Mutating an antibody Fv against the UvrC GIY-YIG domain

The target was the GIY-YIG domain of UvrABC system protein C from Anaplasma marginale.

Target sequence: DVAGVYKMLGANGLVLYVGKAKDLKKRLRSYYNFNQMSDRILAMVGHITELDVIVTQSEAEALLLEAQLIKTLKPKYNI

Starting Fv, numbered sequentially along each chain: VH: EVQLVESGAEVKKPGSSVKVSCKASGYTSKYYVDHWVRQAPGQGLEWMGGIVPFLETAYYAQKFQGRVTITADESTSTAYMELSSLRSEDTAVYYCARSKFLRATAMNVWGQGTTVTVSS VL: QSALTQPASVSGSLGQSVTISCTGTSSEVERILFVSWYQQHPGKAPNLMIYETDRASGVSNRFSGSKSGNTASLTISGLQAEDEADYYCSSPAKSSPLVFGGGTKLTVL

Predicted complex (target, then binder):
């Protein structure tokens, strides 16, 4: 498994959501489980046009990077 | 812009297998799905399955589970679909198509189609 | 029985508007989601027209997509002769990650 951060991009490169994972591939596969998603997440998925992935050396590094990106970018679909 | 070019037409006997290739060229993100869609003469479109190469995962329509294998070779930018135990009703045009990873139903690039004829 | 039901054919006169429906069956498509529409002329590969309400690159604004309940609709205004084609919708379903509707033949009178 490869740890990292992913950015869900919408129109004109707008960052809609930043997530992190201990296992990026497993996390990204889960975004096809539409029956388990809230209406808010389904709406976000419907706006995605691009994915950007940043591999990190550890889950701890992914956590810190995720926090920094959320603070800086304030994506619409993050809390 | 991405283009998809499929391998040439095939004439096959019942009980054999066919393997169609789909080579991508042009600029592309690595976060995509390659789909296989067939169309029998006079019939509608039928999704067979697809592969998400960066996730190393293939997905199949239930109808084709067990008879179809979809693979990809990222080093050559080529996807493959192999259909085994061919029958006359497998006679169709086989398309490859590509979508972005999280816009899977939006196949915005299509190959030219490969005609596979199954006859004795 | 298709997981997505489309009328077999629709027709309209030059300059008029038509709407093609795509309805999910409750057993396969409880919520029609992420709908795409494809146009196919005879002998050619399908061409993506719309994803949800977003037109694909190069597609005329005469084409629009909408959804109400478990039915998605493709509306074509200002019909032109070149619009005569087969039209397919697509959506995820229970038995398959992706399914196509049965297709609708549009005849321009």
């Amino acid at each position: 498994d490869v740890a990292g951060v992913y950015k869900m991009l919408g129109a004109n490169g707008l960052v809609l959501y930043v997530g992190k994972a201990k296992d990026l591939k497993k996390r990204l596969r889960s975004y096809y489980n539409f029956n388990q998603m809230s209406d808010r997440i389904l709406a976000m998925v419907g706006h995605i046009t691009e994915l950007d992935v940043i591999v990190t050396q550890s889950e701890a590094e992914a956590l810190l990077l995720e926090a920094q990106l959320i603070k800086t970018l304030k994506p619409k679909y993050n809390i | 812009e991405v283009q998809l070019v499929e391998s040439g037409a095939e004439v096959k006997k019942p009980g054999s297998s066919v393997k169609v290739s789909c080579k991508a060229s042009g600029y592309t993100s690595k976060y995509y799905v390659d789909h296989w869609v067939r169309q029998a003469p006079g019939q509608g479109l039928e999704w067979m399955g697809g592969i998400v190469p960066f996730l190393e995962t293939a997905y199949y329509a239930q109808k084709f589970q067990g008879r179809v294998t979809i693979t990809a070779d990222e080093s050559t930018s080529t996807a493959y679909m192999e259909l085994s135990s061919l029958r006359s009703e497998d006679t169709a045009v086989y398309y490859c198509a590509r979508s972005k990873f999280l816009r899977a139903t939006a196949m915005n690039v299509w190959g030219q189609g490969t005609t596979v004829t199954v006859s004795s | 029985q298709s997981a997505l039901t489309q009328p077999a054919s629709v027709s309209g006169s030059l300059g008029q508007s038509v709407t093609i429906s795509c309805t999910g069956t409750s057993s396969e498509v409880e919520r029609i989601l992420f709908v795409s529409w494809y146009q196919q002329h005879p002998g050619k590969a399908p061409n993506l027209m719309i994803y949800e309400t977003d037109r694909a690159s190069g597609v005329s604004n005469r084409f629009s997509g909408s959804k109400s309940g478990n039915t998605a609709s493709l509306t074509i205004s200002g019909l032109q002769a070149e619009d005569e084609a087969d039209y397919y919708c697509s959506s995820p379903a229970k038995s398959s990650p992706l399914v196509f509707g049965g297709g609708t033949k549009l005849t321009v009178l």

Every structure and outcome here was a computed view of the interface, and none was measured in a lab.

With heavy-chain Y59V+F101W and light-chain L33F+Y51D, the predicted association with the target deteriorated sharply, so the starting design remained the reference, the best design so far. The tryptophan in CDR-H3 kept the phenylalanine's contacts with target L28, Y32 and L51 and also reached M8 and Y31. However, heavy-chain V59 lost target Y32, and light-chain positions 33 and 34 both lost target L42. Those losses may have outweighed anything the larger ring added.

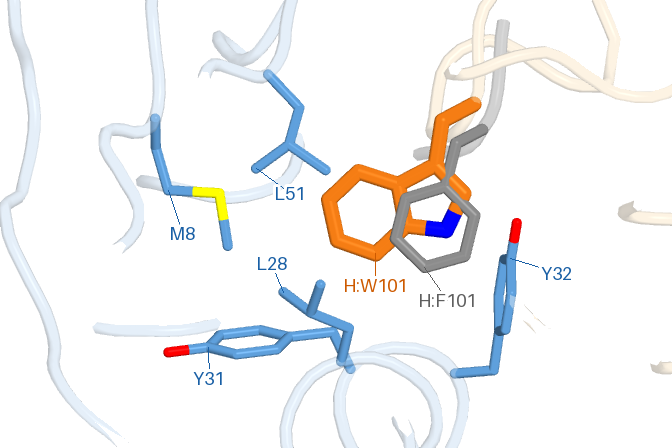
Heavy-chain F101W is shown with the old side chain in gray, the new one in orange, and target M8, L28, Y31, Y32 and L51 in blue. Here and below, any dashes link polar atoms that lie close in one sampled model; the text counts only contacts that most of the models share.

Once heavy-chain Y31H+Y32V+E56D+L102F was made, the modelled interaction stayed about level with the reference. The histidine traded contact with target V53 for a hydrogen bond to the target L51 backbone, and the aspartate kept the salt bridge to target K25. The phenylalanine still lay against target M8 and I48, while heavy-chain position 32 had no steady contact either way. The reference was unchanged.

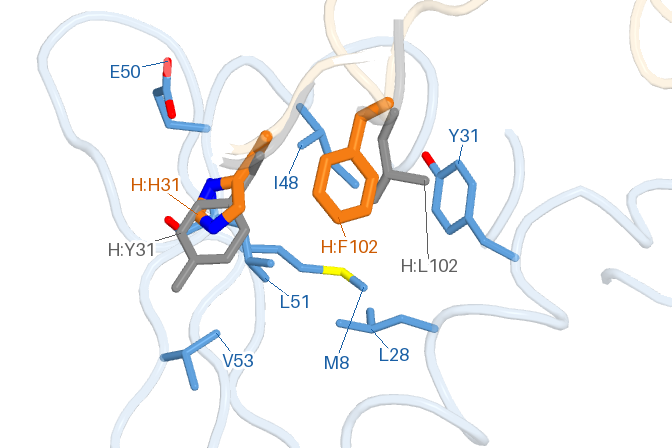
Heavy-chain L102F and Y31H are shown with target M8, L28, Y31, I48, E50, L51 and V53.

When heavy-chain V52L+F101V+R103T and light-chain F34I were introduced, the computed verdict for binding was severe impairment. The Fv could no longer be placed reliably, leaving no new contacts to read. In the reference, heavy-chain F101 lay against target L28, Y32 and L51, heavy-chain R103 against target I48 and T49, and light-chain F34 against target F34, L42, V45 and G46. Shrinking all three probably removed too much packing.

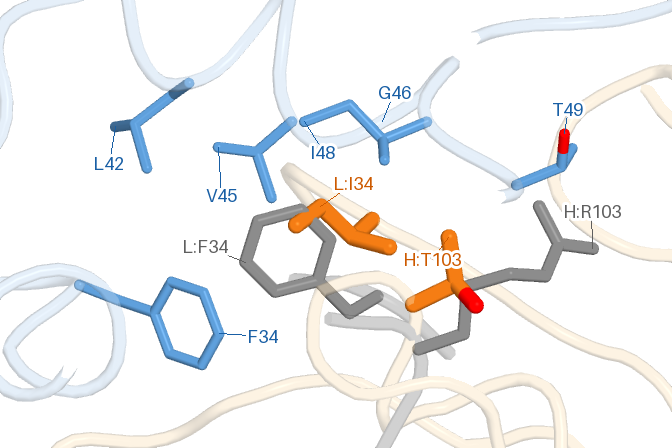
Light-chain F34I and heavy-chain R103T are shown with target F34, L42, V45, G46, I48 and T49.

The predicted interaction between the target and the variant with heavy-chain S29N and light-chain R31L+P92L suffered. Light-chain L31 could not replace the arginine's salt bridge to target D39, and nearby light-chain L33 came away from target L42. The asparagine gained a hydrogen bond to target E50, and light-chain L92 still met target F34. The lost charge pair was a plausible cause, though this step did not isolate it.

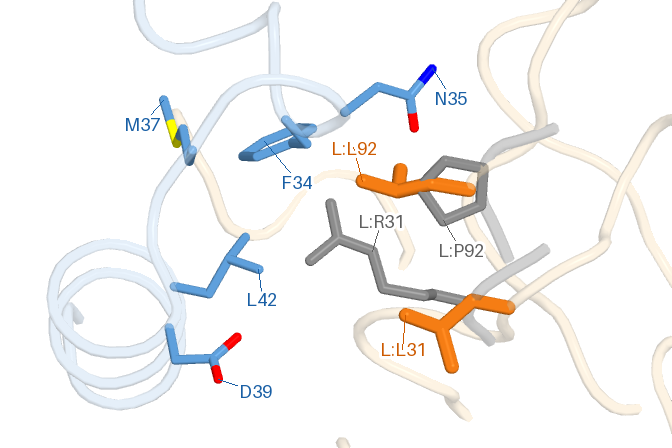
Light-chain R31L+P92L is shown with target F34, N35, M37, D39 and L42.

After light-chain A93G, binding was predicted to improve, and this variant became the reference. Neither residue made a steady target contact at this step, so the contacts did not explain the gain. Glycine allows backbone angles that alanine disfavors and may have let CDR-L3 settle more comfortably.

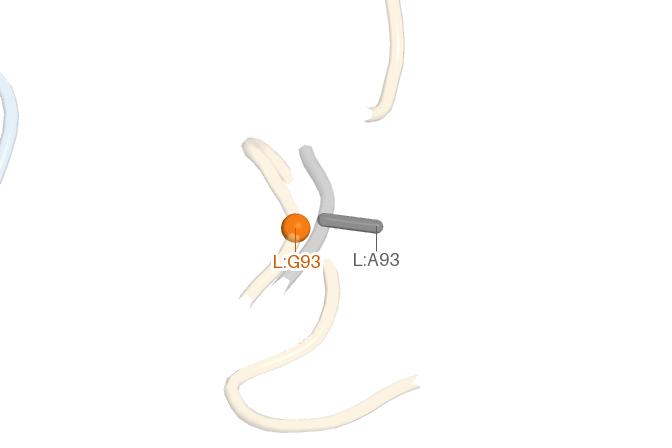
Light-chain A93G is shown with no target residue near enough to draw.

The next change, heavy-chain N108D with light-chain P92V+K94I, left the expected hold on the target neither tighter nor looser and was not kept. The valine touched target F34 as the proline had, the isoleucine's backbone formed a hydrogen bond to target N35, and the aspartate made no steady contact. In CDR-H3, the backbone hydrogen bond to target Y32 passed from heavy-chain F101 to L102, part of what looked like an even exchange.

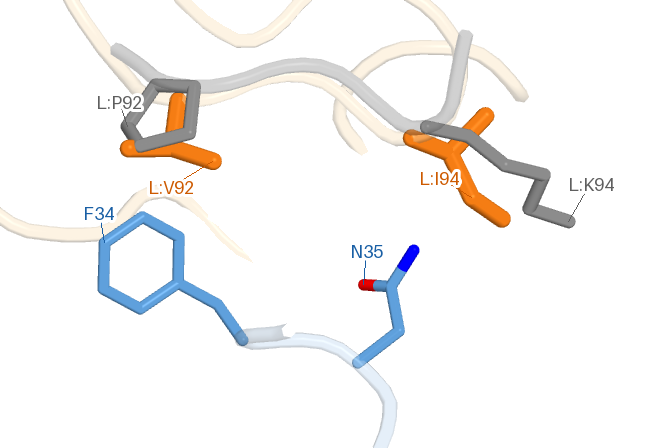
Light-chain P92V+K94I is shown with target F34 and N35.

With heavy-chain A58I+A104V and light-chain P92V, the modelled association seemed to hold, and the reference stood. Heavy-chain A104 had only grazed target Y32, whereas valine rested against both Y32 and F34. The isoleucine made no steady contact. Heavy-chain K100 and R103 lost their hydrogen bonds to the target backbone, which may have offset the extra packing.

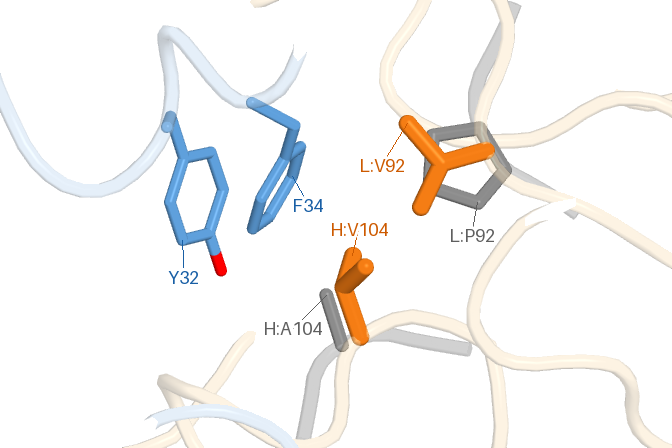
Heavy-chain A104V and light-chain P92V are shown with target Y32 and F34.

Once heavy-chain T57W+L102W and light-chain F34Q were made, the predicted interaction was badly undermined. Heavy-chain W57 lay against target R29 and Y32 but gave up the threonine's hydrogen bond to R29, while heavy-chain W102 exchanged target Y32 for L28 and Y31. The glutamine retained only target F34, losing L42, V45 and G46. A polar amide seemed a poor match for that hydrophobic helical surface, although either bulky tryptophan could have shared the blame.

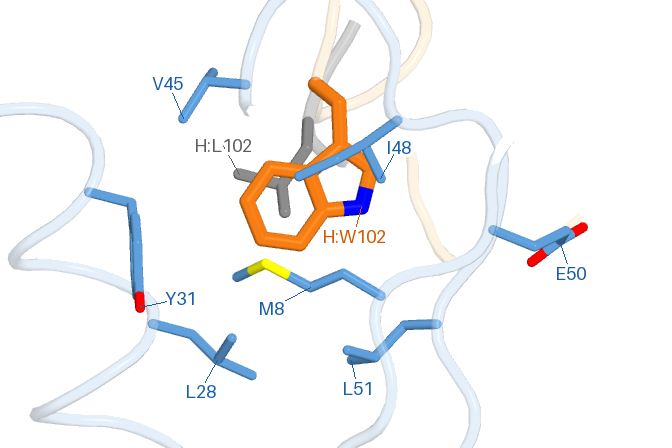
Heavy-chain L102W is shown with target M8, L28, Y31, V45, I48, E50 and L51.

When light-chain P92V was introduced alone, the computed verdict was essentially no change, and the reference stayed. Valine and proline both sat against target F34, suggesting that either small hydrophobic side chain served there.

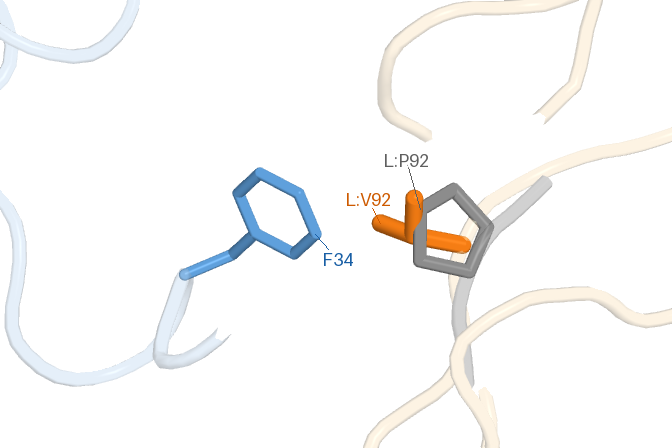
Light-chain P92V is shown beside target F34.

The predicted interaction between the target and the heavy-chain L55K+L102M+R103W variant suffered greatly, and no dependable binding arrangement emerged. Heavy-chain L55 had nestled among target K25, L28 and R29, so lysine there would have brought a positive charge close to two others. Repulsion was a reasonable guess, but the other mutations also replaced two CDR-H3 side chains that had packed around target I48.

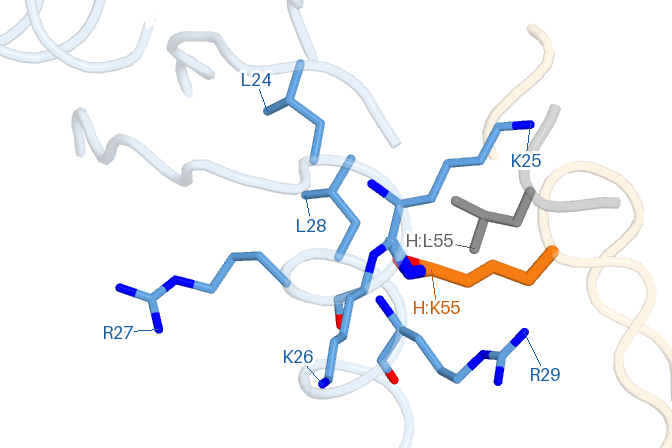
Heavy-chain L55K is shown with target L24, K25, K26, R27, L28 and R29.

After heavy-chain Y31N+V52W+L55D+T57E, binding was predicted to be much reduced. Both new acids formed salt bridges with target R29, the tryptophan hydrogen-bonded to target Y32, and the asparagine did so to target E50 and the L51 backbone. In exchange, heavy-chain position 31 stopped packing against target L51 and V53, position 55 left target L28, and heavy-chain E56 lost target K25. Polar groups pay to shed water, so the new bonds may not have repaid the lost hydrophobic contact.

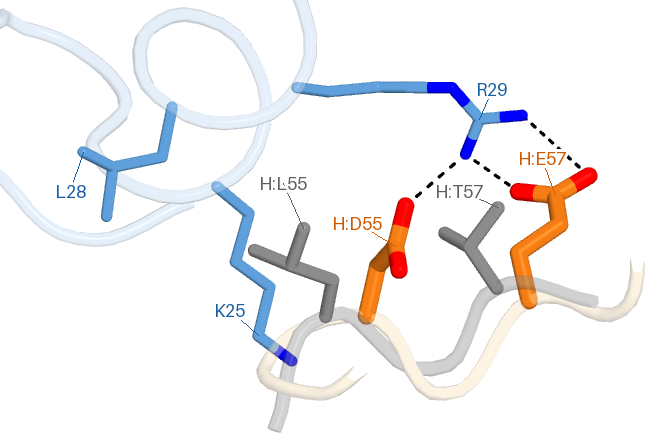
Heavy-chain L55D+T57E is shown with target K25, L28 and R29.

The following change, heavy-chain Y31H+V33F+E56D with light-chain K94S, left the expected grip about the same and was set aside. The histidine again bonded to the target L51 backbone, the phenylalanine reached target Y32, and the serine's backbone bonded to target N35. This time the shorter acid lost the salt bridge to target K25, and CDR-H3 lost packing on target I48, so gains and losses apparently balanced.

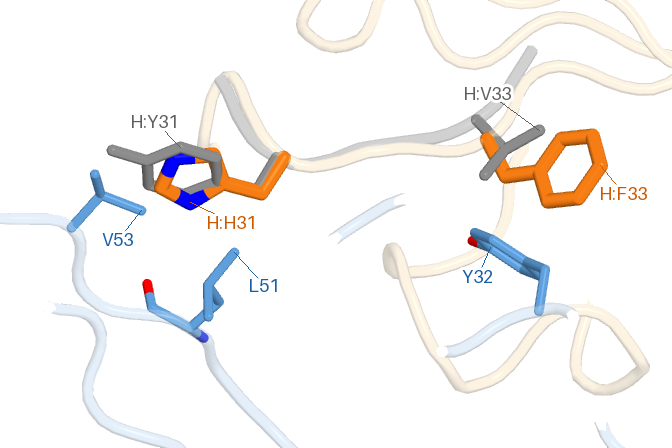
Heavy-chain Y31H+V33F is shown with target Y32, L51 and V53.

With heavy-chain A104V+A106G and light-chain P92V, the modelled association seemed to improve slightly, and all three entered the reference. Heavy-chain V104 again spanned target Y32 and F34, with light-chain V92 also on the latter. Heavy-chain V33, V52 and L55 closed around target Y32 as heavy-chain Y59 left it. The glycine made no steady contact. Since the same two valines had been neutral alongside heavy-chain A58I, a more flexible CDR-H3 may have helped, as may keeping alanine at 58.

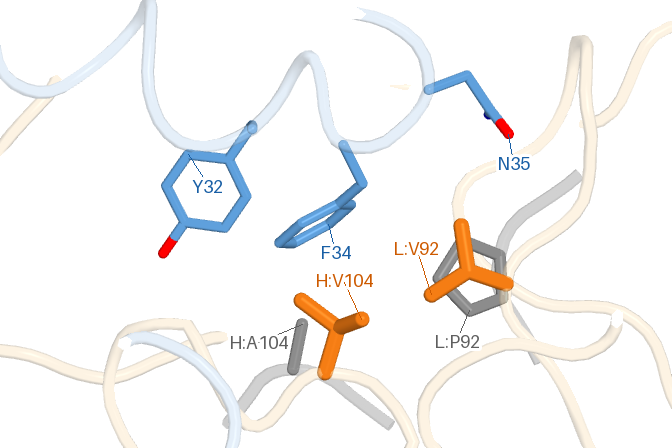
Heavy-chain A104V and light-chain P92V are shown with target Y32, F34 and N35.

Once heavy-chain V52I and light-chain K94I+P97L+L98A were made, the predicted interaction was strengthened, and this variant became the reference. Heavy-chain I52 stayed against target Y32 with one more carbon, and light-chain L97 now brushed the same residue. Light-chain I94 only skimmed target N35, and light-chain A98 had no steady contact. Heavy-chain F101 took back the backbone hydrogen bond to target Y32 from its neighbor L102, and light-chain L33 reached target F34. A snugger fit around these two target aromatics was plausible, but no single mutation could be credited.

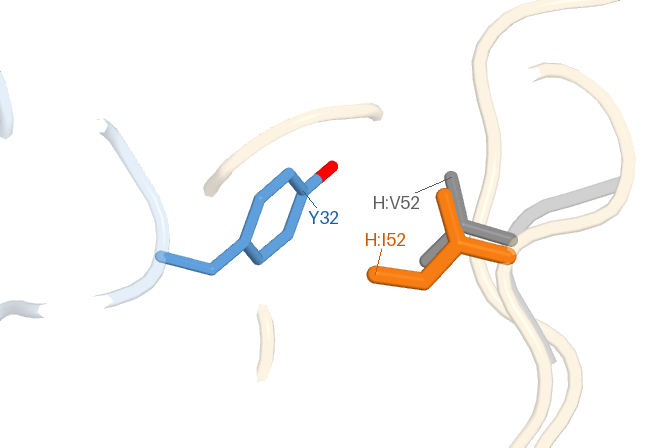
Heavy-chain V52I is shown beside target Y32.

When heavy-chain G106A and light-chain R31K+I94P+A98P were introduced, the computed verdict was no appreciable change, and the reference stood. Lysine preserved the salt bridge to target D39, suggesting that either positive side chain would do. The other three positions had little or no target contact before or after, and the heavy-chain glycine appeared dispensable in this combination.

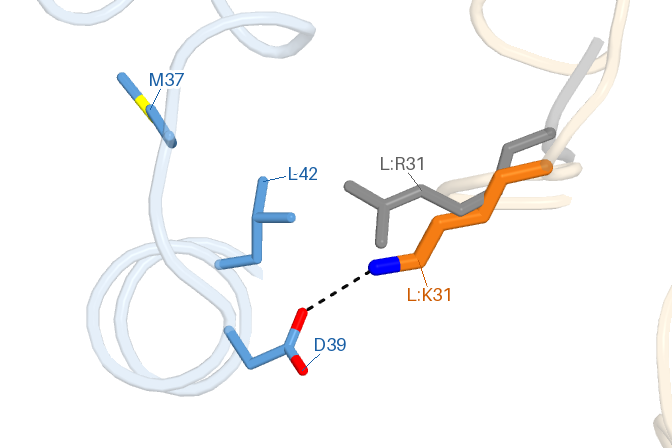
Light-chain R31K is shown with target M37, D39 and L42.

The best design overall therefore carried heavy-chain V52I+A104V+A106G and light-chain P92V+A93G+K94I+P97L+L98A. It was predicted to bind far better than the start, with a confidently modelled interface.

Final Fv: VH: EVQLVESGAEVKKPGSSVKVSCKASGYTSKYYVDHWVRQAPGQGLEWMGGIIPFLETAYYAQKFQGRVTITADESTSTAYMELSSLRSEDTAVYYCARSKFLRVTGMNVWGQGTTVTVSS VL: QSALTQPASVSGSLGQSVTISCTGTSSEVERILFVSWYQQHPGKAPNLMIYETDRASGVSNRFSGSKSGNTASLTISGLQAEDEADYYCSSVGISSLAVFGGGTKLTVL

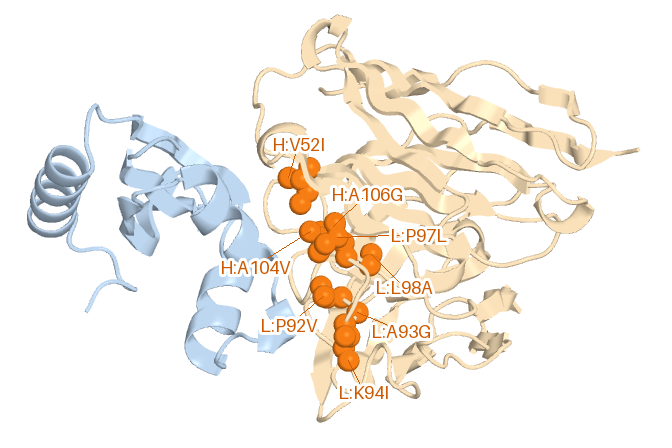
The whole final complex is shown with the target in pale blue, the binder in pale orange and the side chains that differ from the start as orange spheres.

The predictions favored a binder that surrounded target Y32 and F34 with hydrophobic side chains. Heavy-chain V33, I52, L55, F101, L102 and V104 gathered around the tyrosine, and the last two joined light-chain L33, F34 and V92 on the phenylalanine. The favored designs kept aromatic rings at heavy-chain 101, facing target M8, I48 and L51, and at light-chain 34, covering target L42, V45 and G46. At the edges they had a positive side chain at light-chain 31 for target D39, lysine at heavy-chain 100 for target E50, an acid at heavy-chain 56 near target K25, and threonine at heavy-chain 57 for target R29. Tyrosine or histidine served at heavy-chain 31 against target L51, and glycine at light-chain 93 was the only mutation shown to improve the prediction by itself.

The predictions disfavored combinations that put either charge at heavy-chain 55, replaced the phenylalanines at heavy-chain 101 or light-chain 34, removed the partner of target D39, or added tryptophan to the interface, though none of these changes was tested alone. What they rewarded was an intact hydrophobic core with modest aliphatic and glycine substitutions in the loops around it.